A tyrosine near the N terminus of the target, a DUF5050 domain-containing protein from a Bacillus species, meets the binder in two ways: its backbone pairs with a binder strand, and it hydrogen-bonds to an arginine on a binder helix.

Target sequence: MSYFQTIRGVDAENLYYIDENEHLYQVNKQNGNETRITDQKFSSIHVDENWIYYLNSGDNYHLYKMKKNGEDNQLLVKQEISDIHLLDNWIYSKIDGNQDIYRVKTDGTENRLFSKHI

Starting design, a 93-residue minibinder: DEEEEEEEFIELFNKPLSKKAKKKIKKLFKKFSKGKYSKKFKKFLEDFFEKLMKKPITKNSPITITVPKDFSKEDRKALLKLLAELEDIIQKQ

Backbone model:
């Protein structure tokens, strides 16, 4: 039996993958232990030291963040997003079906259009 | 300036794997190929490296793999270690 896995992120301590059921697994790099820290569904993630930023496939691909232990799950942007990138304290996002780029601060403030028709 | 930031963001989404990153990936796979791992894992490693190098990889492209169900616990642990190091190289390019 073979199964599909999507590797999406790494931090100093962990590797993250999303399984075929859209569940996130946190893998400790030193011992290989795998932990499922939440029941949320994921289509993509990016991580910094303290947070996991992700598109929630169970909630219309809206942008969320949560702590590394699965707590403090917060909605950041209520908008259907196709792709994200974390740079410094900004999350840049592409809206499905167009070339517009939005950005929001990692604390959820200052969500606005960054570029139109790239 | 806003125009410069926009251009940098677009390049990050679409930027192909750098020559330096490709060299690091080759070294990584060579290290694992020389390690004390099962024949099954080493065969998987060869196939995976071949497929990986045939496709353009960008910083935002997920790595998607089919994991053999008959991997031992040891094989799976080796795979996850390889993937963690590989993703580190890609994210830091």
């Amino acid at each position: 039996m073979s199964y599909f896995q999507t590797i999406r992120g790494v931090d100093a301590e962990n590797l993250y993958y999303i399984d075929e059921n859209e569940h996130l697994y946190q893998v400790n790099k030193q011992n290989g232990n795998e932990t499922r820290i939440t029941d949320q569904k994921f289509s993509s993630i990016h991580v910094d030291e303290n947070w996991i930023y992700y598109l929630n496939s169970g909630d219309n691909y809206h942008l969320y963040k949560m702590k590394k232990n699965g707590e403090d799950n917060q909605l950041l942007v209520k908008q259907e997003i196709s792709d994200i990138h974390l740079l410094d304290n900004w999350i840049y996002s592409k809206i499905d079906g167009n070339q517009d780029i939005y950005r929001v601060k990692t604390d959820g403030t200052e969500n606005r259009l960054f570029s139109k028709h790239i | 300036d806003e125009e410069e930031e926009e251009e940098e963001f677009i390049e990050l989404f679409n930027k192909p794997l750098s020559k330096k990153a490709k060299k690091k990936i080759k070294k990584l796979f060579k290290k694992f190929s020389k390690g004390k791992y099962s024949k099954k894992f080493k065969k998987f490693l060869e196939d995976f490296f071949e497929k990986l190098m045939k496709k353009p990889i960008t910083k935002n492209s997920p790595i998607t793999i089919t994991v053999p169900k008959d991997f031992s616990k040891e094989d799976r642990k080796a795979l996850l270690k390889l993937l963690a190091e590989l993703e580190d190289i890609i994210q830091k390019q």

All structures and binding effects here are computed estimates that only experiments could confirm.

At the start, binder I63, I65 and V67 form backbone hydrogen bonds with target I7, Q5 and Y3. The binder's fourth helix lays L80, L83 and A84 over target V27, I7 and L15, while its first helix brings F9, L12 and F13 to a patch around target H85 and Y92. Each mutant is compared with the working design, the best one so far.

The F9I, I65R, K69V mutant versus the working design: the mutant is predicted to bind far more weakly. It has no reliable pose. Originally, binder F9 rests on target Y92 and I101, I65 pairs with target Q5, and K69 lies against target M1 and S2. Losing a ring or charging the pairing strand could each hurt, but the effects cannot be separated.

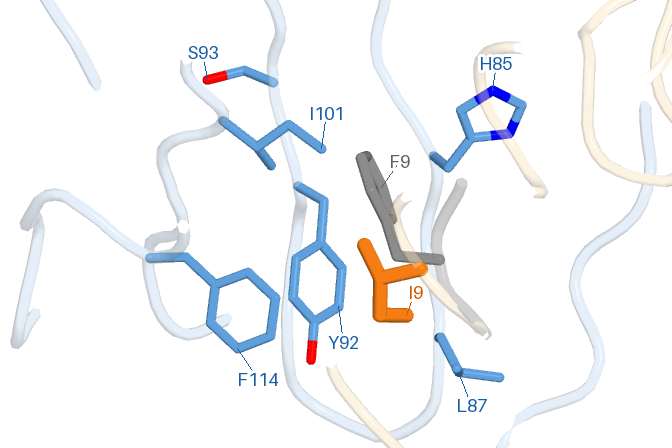
F9I near target H85, L87, Y92 and I101, with the old side chain gray, the new one orange and target residues blue. Only one of the repeated predictions is pictured each time, with dashes for its possible hydrogen bonds; some don't hold up in repeat predictions, and the text doesn't count them.

Relative to the working design, L80E greatly weakens the predicted association. Binder L80 sits against target V27 and E34, and the mutant cannot be placed with confidence. A carboxylate here would face a nonpolar valine and another negative charge, which probably explains the loss.

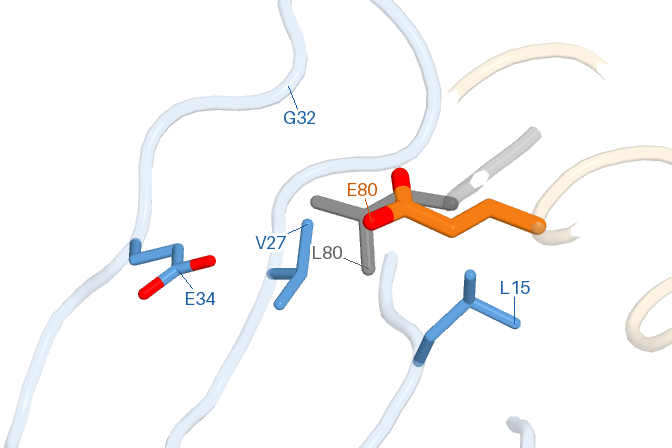
L80E with target L15, V27, G32 and E34.

Against the target, the F9I, R76N, Q91E form is expected to perform far worse than the working design. No convincing complex emerges. Binder R76 normally hydrogen-bonds to target Y3 and Y17 and forms a salt bridge with target E34, a network that short, neutral asparagine is unlikely to span. Binder Q91 only grazes target V10, but the missing F9 ring may also contribute.

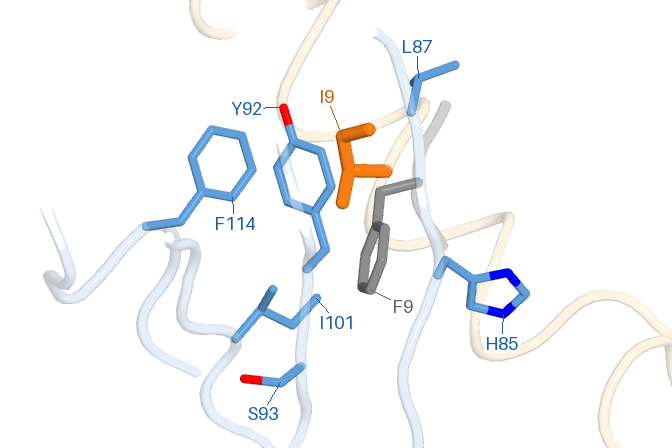
F9I beside target Y92, I101 and F114.

Flagging K59L, P62W and L80Y: probably looser than the working design, by prediction. The mutant's placement is uncertain. Beforehand, binder loop residue K59 brushes target R8, P62 rests on target T6, and L80 covers target V27 and E34. Two large aromatics might crowd these surfaces, though no single change can be blamed.

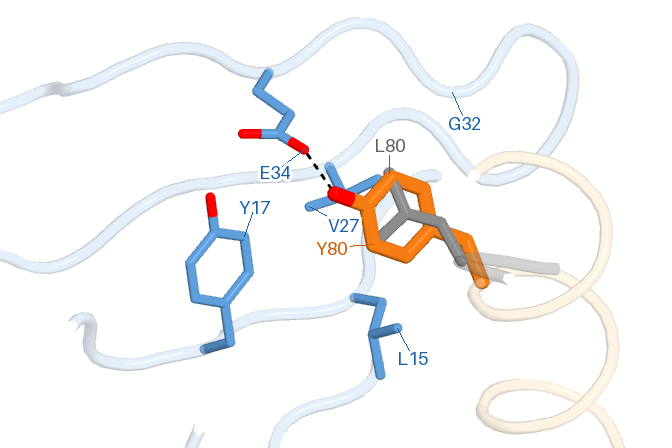
L80Y with target L15, Y17, V27 and E34.

For T64W, I65L and L83S versus the working design, computed binding is much weaker. There is no dependable pose to inspect. Binder T64 originally touches target F4, I65 pairs with target Q5, and L83 covers target I7. Serine would strip away that nonpolar cover, and the reshaped strand side chains may also disturb pairing.

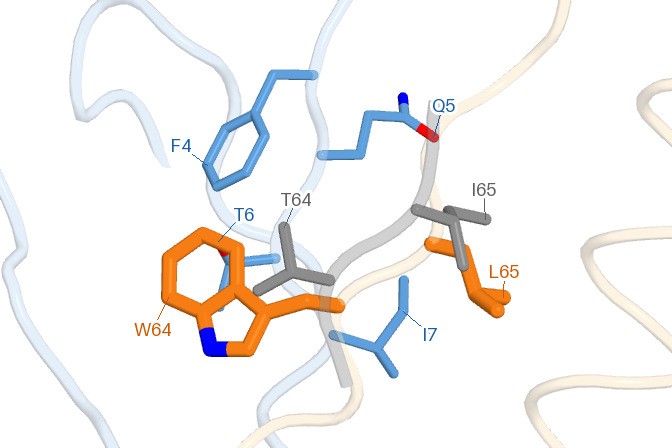
T64W and I65L laid onto the earlier design's pose, with target F4, Q5, T6 and I7.

Compared with the working design, P68Y sharply weakens the modelled association. Binder P68 hardly reaches target S2, so its contacts do not explain why the mutant lacks a clear pose. Proline restricts backbone rotation and may help shape the end of the strand.

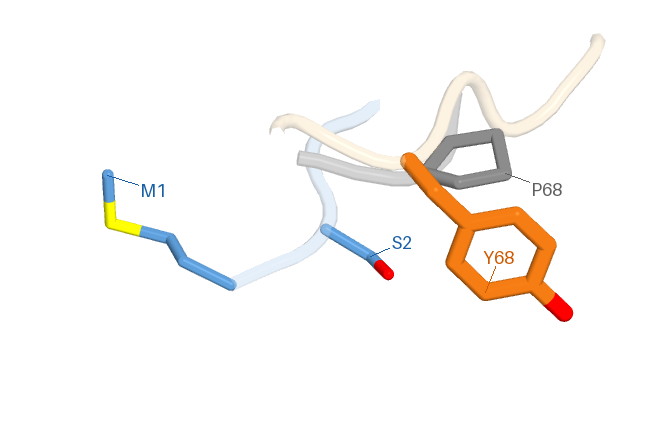
P68Y overlaid on the earlier design's pose, beside target M1 and S2.

The L12W, R76H, E87K form performs far worse than the working design in the prediction. Its position on the target is unresolved. Binder L12 had touched target H85, and E87 had lain across target I7, V10 and L15. One gains bulk and the other reverses charge, while a mostly neutral histidine probably cannot replace the salt bridge from R76 to target E34.

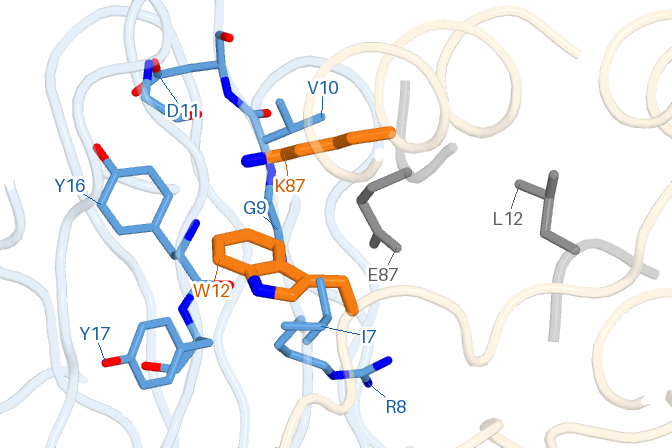
E87K and L12W laid onto the earlier design's pose, with target residues including I7, R8, G9 and V10.

Flagging I65V: probably tighter than the working design, as computed. Valine keeps the backbone hydrogen bond to target Q5, so that contact does not explain the gain. It retains the beta branching that suits a strand and, with one carbon fewer, may fit more comfortably. I65V is carried forward.

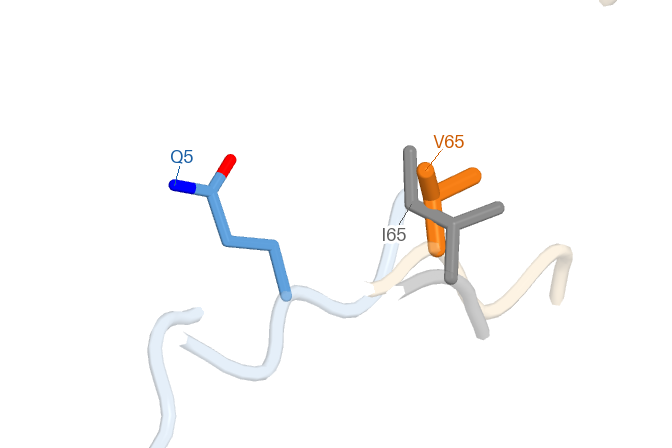
I65V beside target Q5.

The E5L mutant versus the working design: they are predicted to bind about equally. In this background, neither side chain at this first-helix position holds a lasting contact with the target. Contacts appear elsewhere, from binder F13 to target Y92 and from binder V67 and R76 to target Y3, without a clear benefit. The working design keeps E5.

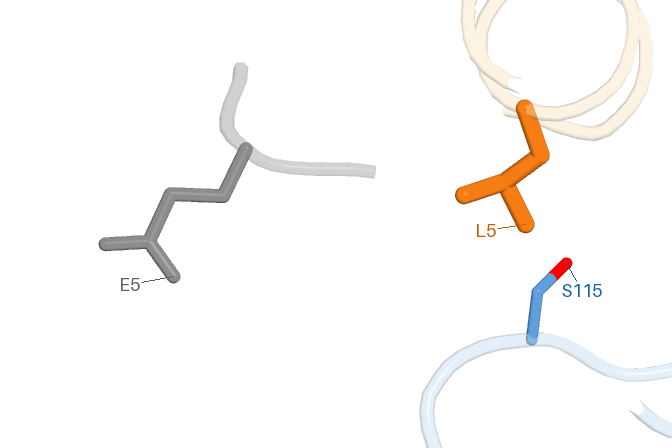
E5L near target S115, with the old binder laid onto the new pose.

Relative to the working design, L12I, F13Y and I63V greatly weaken the computed association. No trustworthy pose results. In the working design, binder L12 meets target L87, F13 meets target H85, and I63 pairs with target I7. The changes look conservative, but beta branching in a helix, an added hydroxyl and a shorter loop side chain could each carry a cost.

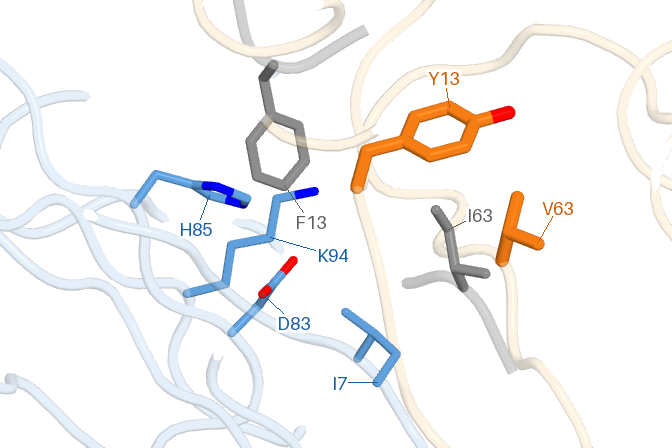
F13Y and I63V superposed on the earlier design's pose, with target I7, D83, H85 and K94.

Against the target, the T66L form is predicted to perform worse than the working design. The side chain trades contact with target S2 for target F4, and binder V67 gains a backbone hydrogen bond to target S2. These contacts give no obvious reason for the loss; threonine's stronger preference for strands may be worth more than the new nonpolar packing.

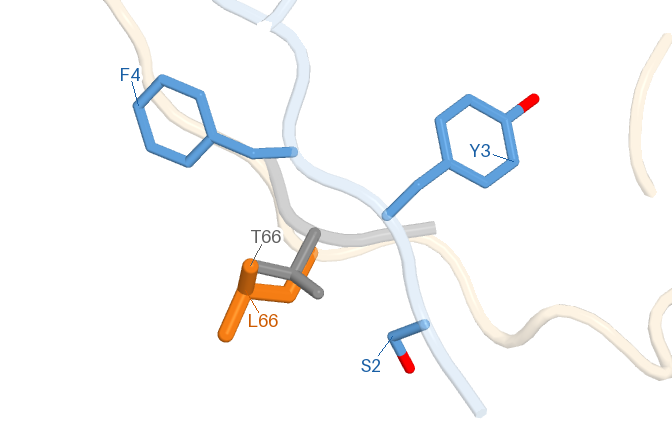
T66L with target S2, Y3 and F4.

Flagging I10E, K69Q and E87L: expected to be far looser than the working design. Binder Q69 still lies against target M1 and S2, and L87 keeps the glutamate's partners while adding target G9. However, binder position 10 lets go of target I118, F9 leaves target Y92, N60 leaves target H85, and R76 loses its bond to target Y17. A charge in place of I10 may unsettle the first helix, though that change is not tested alone.

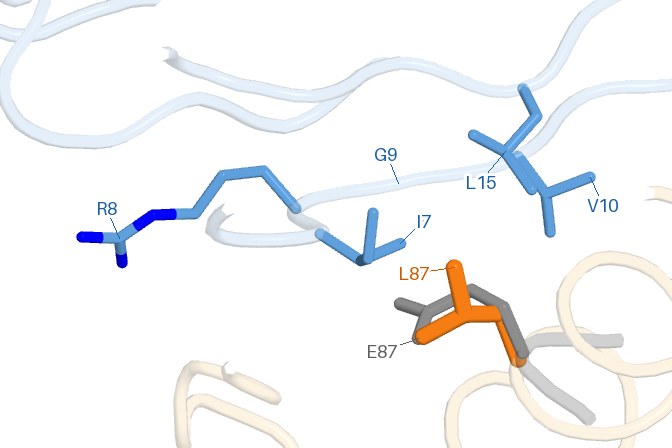
E87L against target I7, G9, V10 and L15.

For R76K versus the working design, modelled binding is much weaker. Arginine hydrogen-bonds to target Y17 and pairs with target E34, whereas lysine merely skims target Y3. New contacts from binder V67 and K69 to the target's N-terminal stretch do not compensate. Positive charge alone seems insufficient, and the reach and multiple donors of the guanidinium group probably matter.

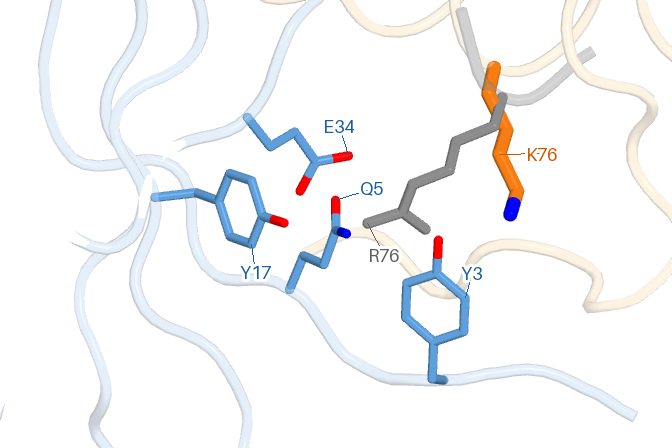
R76K with target Y3, Q5, Y17 and E34.

Compared with the working design, L83F severely weakens the predicted association. Leucine fits against target I7, while the phenylalanine mutant finds no convincing placement. The rigid ring is plausibly too large for the space between the binder helix and the target strand.

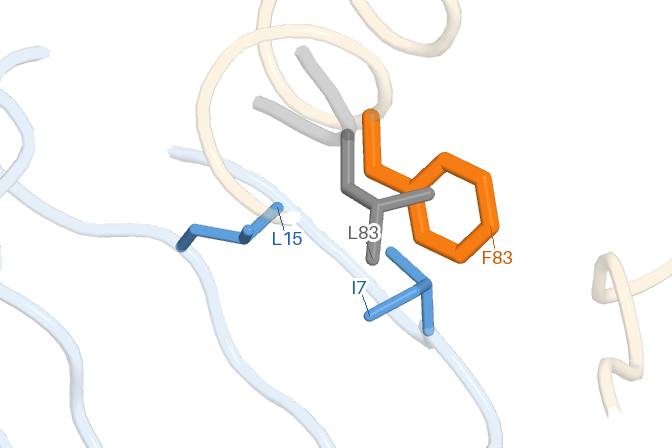
L83F beside target I7 and L15.

The L12I, L80F, L83A form is computed to perform worse than the working design. Binder I12 moves from target L87 to H85 and Y92, F80 adds target F4 and L15 to the leucine's partners, and A83 touches target I7 and L15. The salt bridge from binder D88 to target K29 disappears. Touching more residues need not mean fitting better, and the cost cannot be assigned to one change.

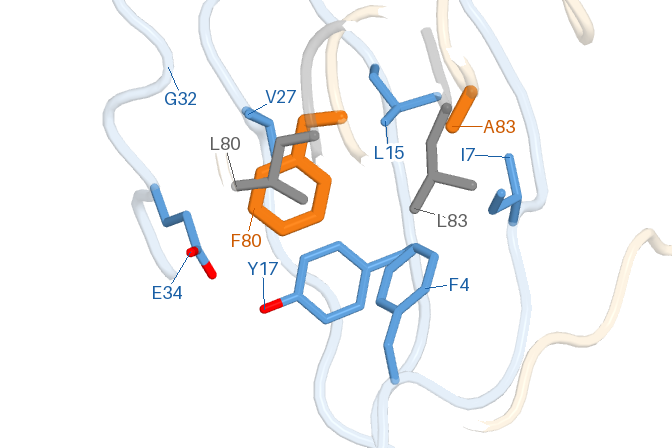
L80F and L83A with target F4, I7, L15, Y17, V27 and E34.

Flagging E5L, V67I and L80H: predicted to be far tighter than the working design. Binder H80 keeps the leucine's packing on target V27 and E34, exchanges target Y17 for L15, and hydrogen-bonds to target Q5. An imidazole can both pack and bond, which may suit this partly polar patch. Binder I67 preserves the backbone pairing with target Y3 and now leans on that residue as well as Q5, while binder L5 has no steady partner.

Nearby, binder T64 gains a hydrogen bond to target T6 and V65 settles against target Q5. Binder F13 also reaches target Y92, although the D88 salt bridge to target K29 is lost. The gain belongs to the combination, and all three changes are carried forward.

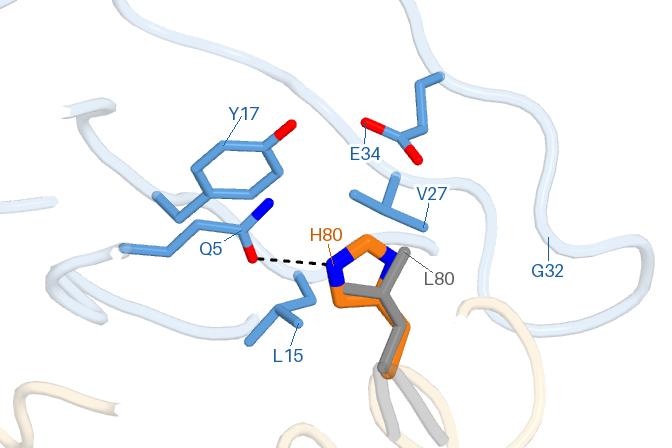
L80H with target Q5, L15, Y17, V27 and E34.

The F9V, F13M, P62T mutant versus the working design: the mutant is expected to bind far more weakly. It adopts a different pose. Binder V9 touches target Y92, I101 and F114, M13 spreads around target H85 and Y92, and T62 bonds to the backbone of target I45, where proline had rested on target T6. The two aromatic rings and the rigid loop residue may together help hold the original orientation.

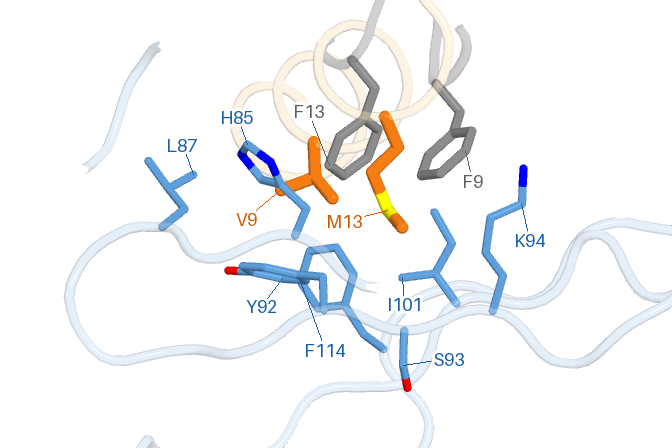
F13M and F9V with target H85, Y92, K94, I101 and F114.

Relative to the working design, H80I greatly weakens the modelled association. Isoleucine retains only target V27, losing the hydrogen bond to Q5 and the packing on L15 and E34. The pose shifts, and binder T64, V65 and I67 lose their recently gained contacts. This single change suggests that histidine both fits its patch and helps seat the strand.

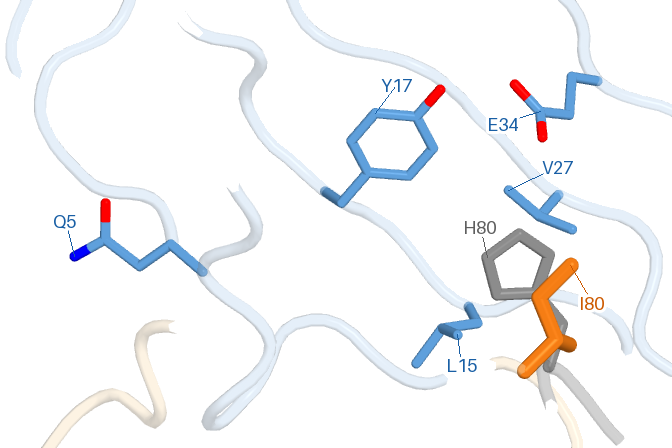
H80I among target Q5, L15, Y17, V27 and E34.

Against the target, the V65A form is predicted to perform far worse than the working design. Valine both pairs with and presses against target Q5, and the alanine mutant has no reliable pose. Although alanine offers the same backbone groups, it probably supplies too little bulk and too weak a preference for the strand.

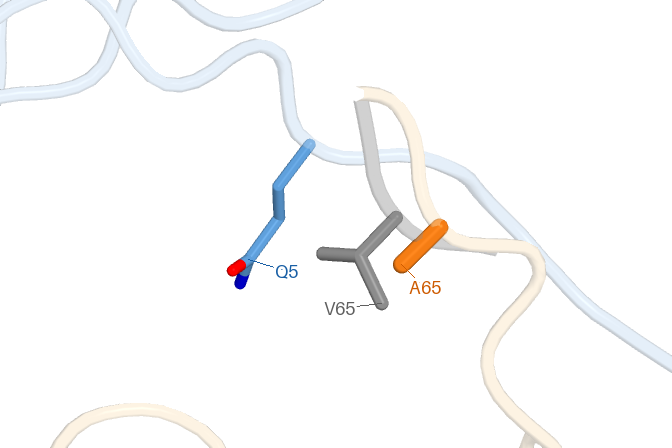
V65A beside target Q5.

The best design overall carries E5L, I65V, V67I and L80H. It is predicted to bind far better than the starting design, with a confidently modelled interface.

Final sequence: DEEELEEEFIELFNKPLSKKAKKKIKKLFKKFSKGKYSKKFKKFLEDFFEKLMKKPITKNSPITVTIPKDFSKEDRKALHKLLAELEDIIQKQ

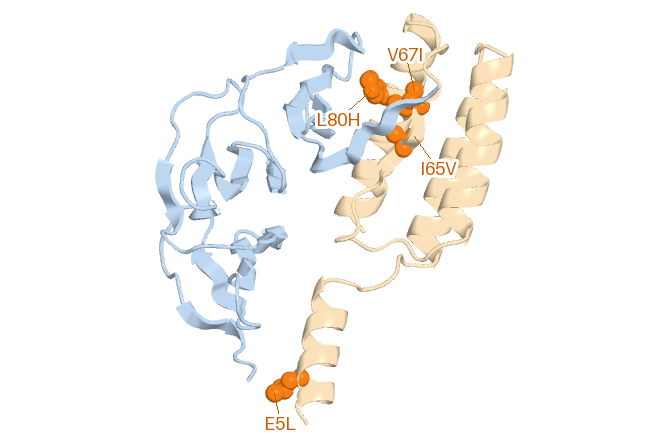
The final complex, with the target pale blue, the binder pale orange and side chains that differ from the start as orange spheres.

The predictions favor a binder that pairs its backbone with target I7, Q5 and Y3 through positions 63, 65 and 67. Beta-branched side chains suit this stretch: valine at 65 over isoleucine or alanine, threonine at 66 over leucine, and isoleucine at 67, though the latter is tested only in combination. Proline is worth keeping at 68 despite its slight contact.

On the binder's fourth helix, they favor arginine at 76 to engage target Y3, Y17 and E34, histidine at 80 to bond with target Q5 while covering L15 and V27, and leucine at 83 against target I7. On the first helix, F9, L12 and F13 cover target I101, L87, H85 and Y92, with support only from combined changes, while position 5 seems indifferent between glutamate and leucine. The clearest things to avoid are lysine at 76, glutamate or isoleucine at 80, phenylalanine at 83, alanine at 65 and tyrosine at 68, each of which alone brings a large loss in predicted binding.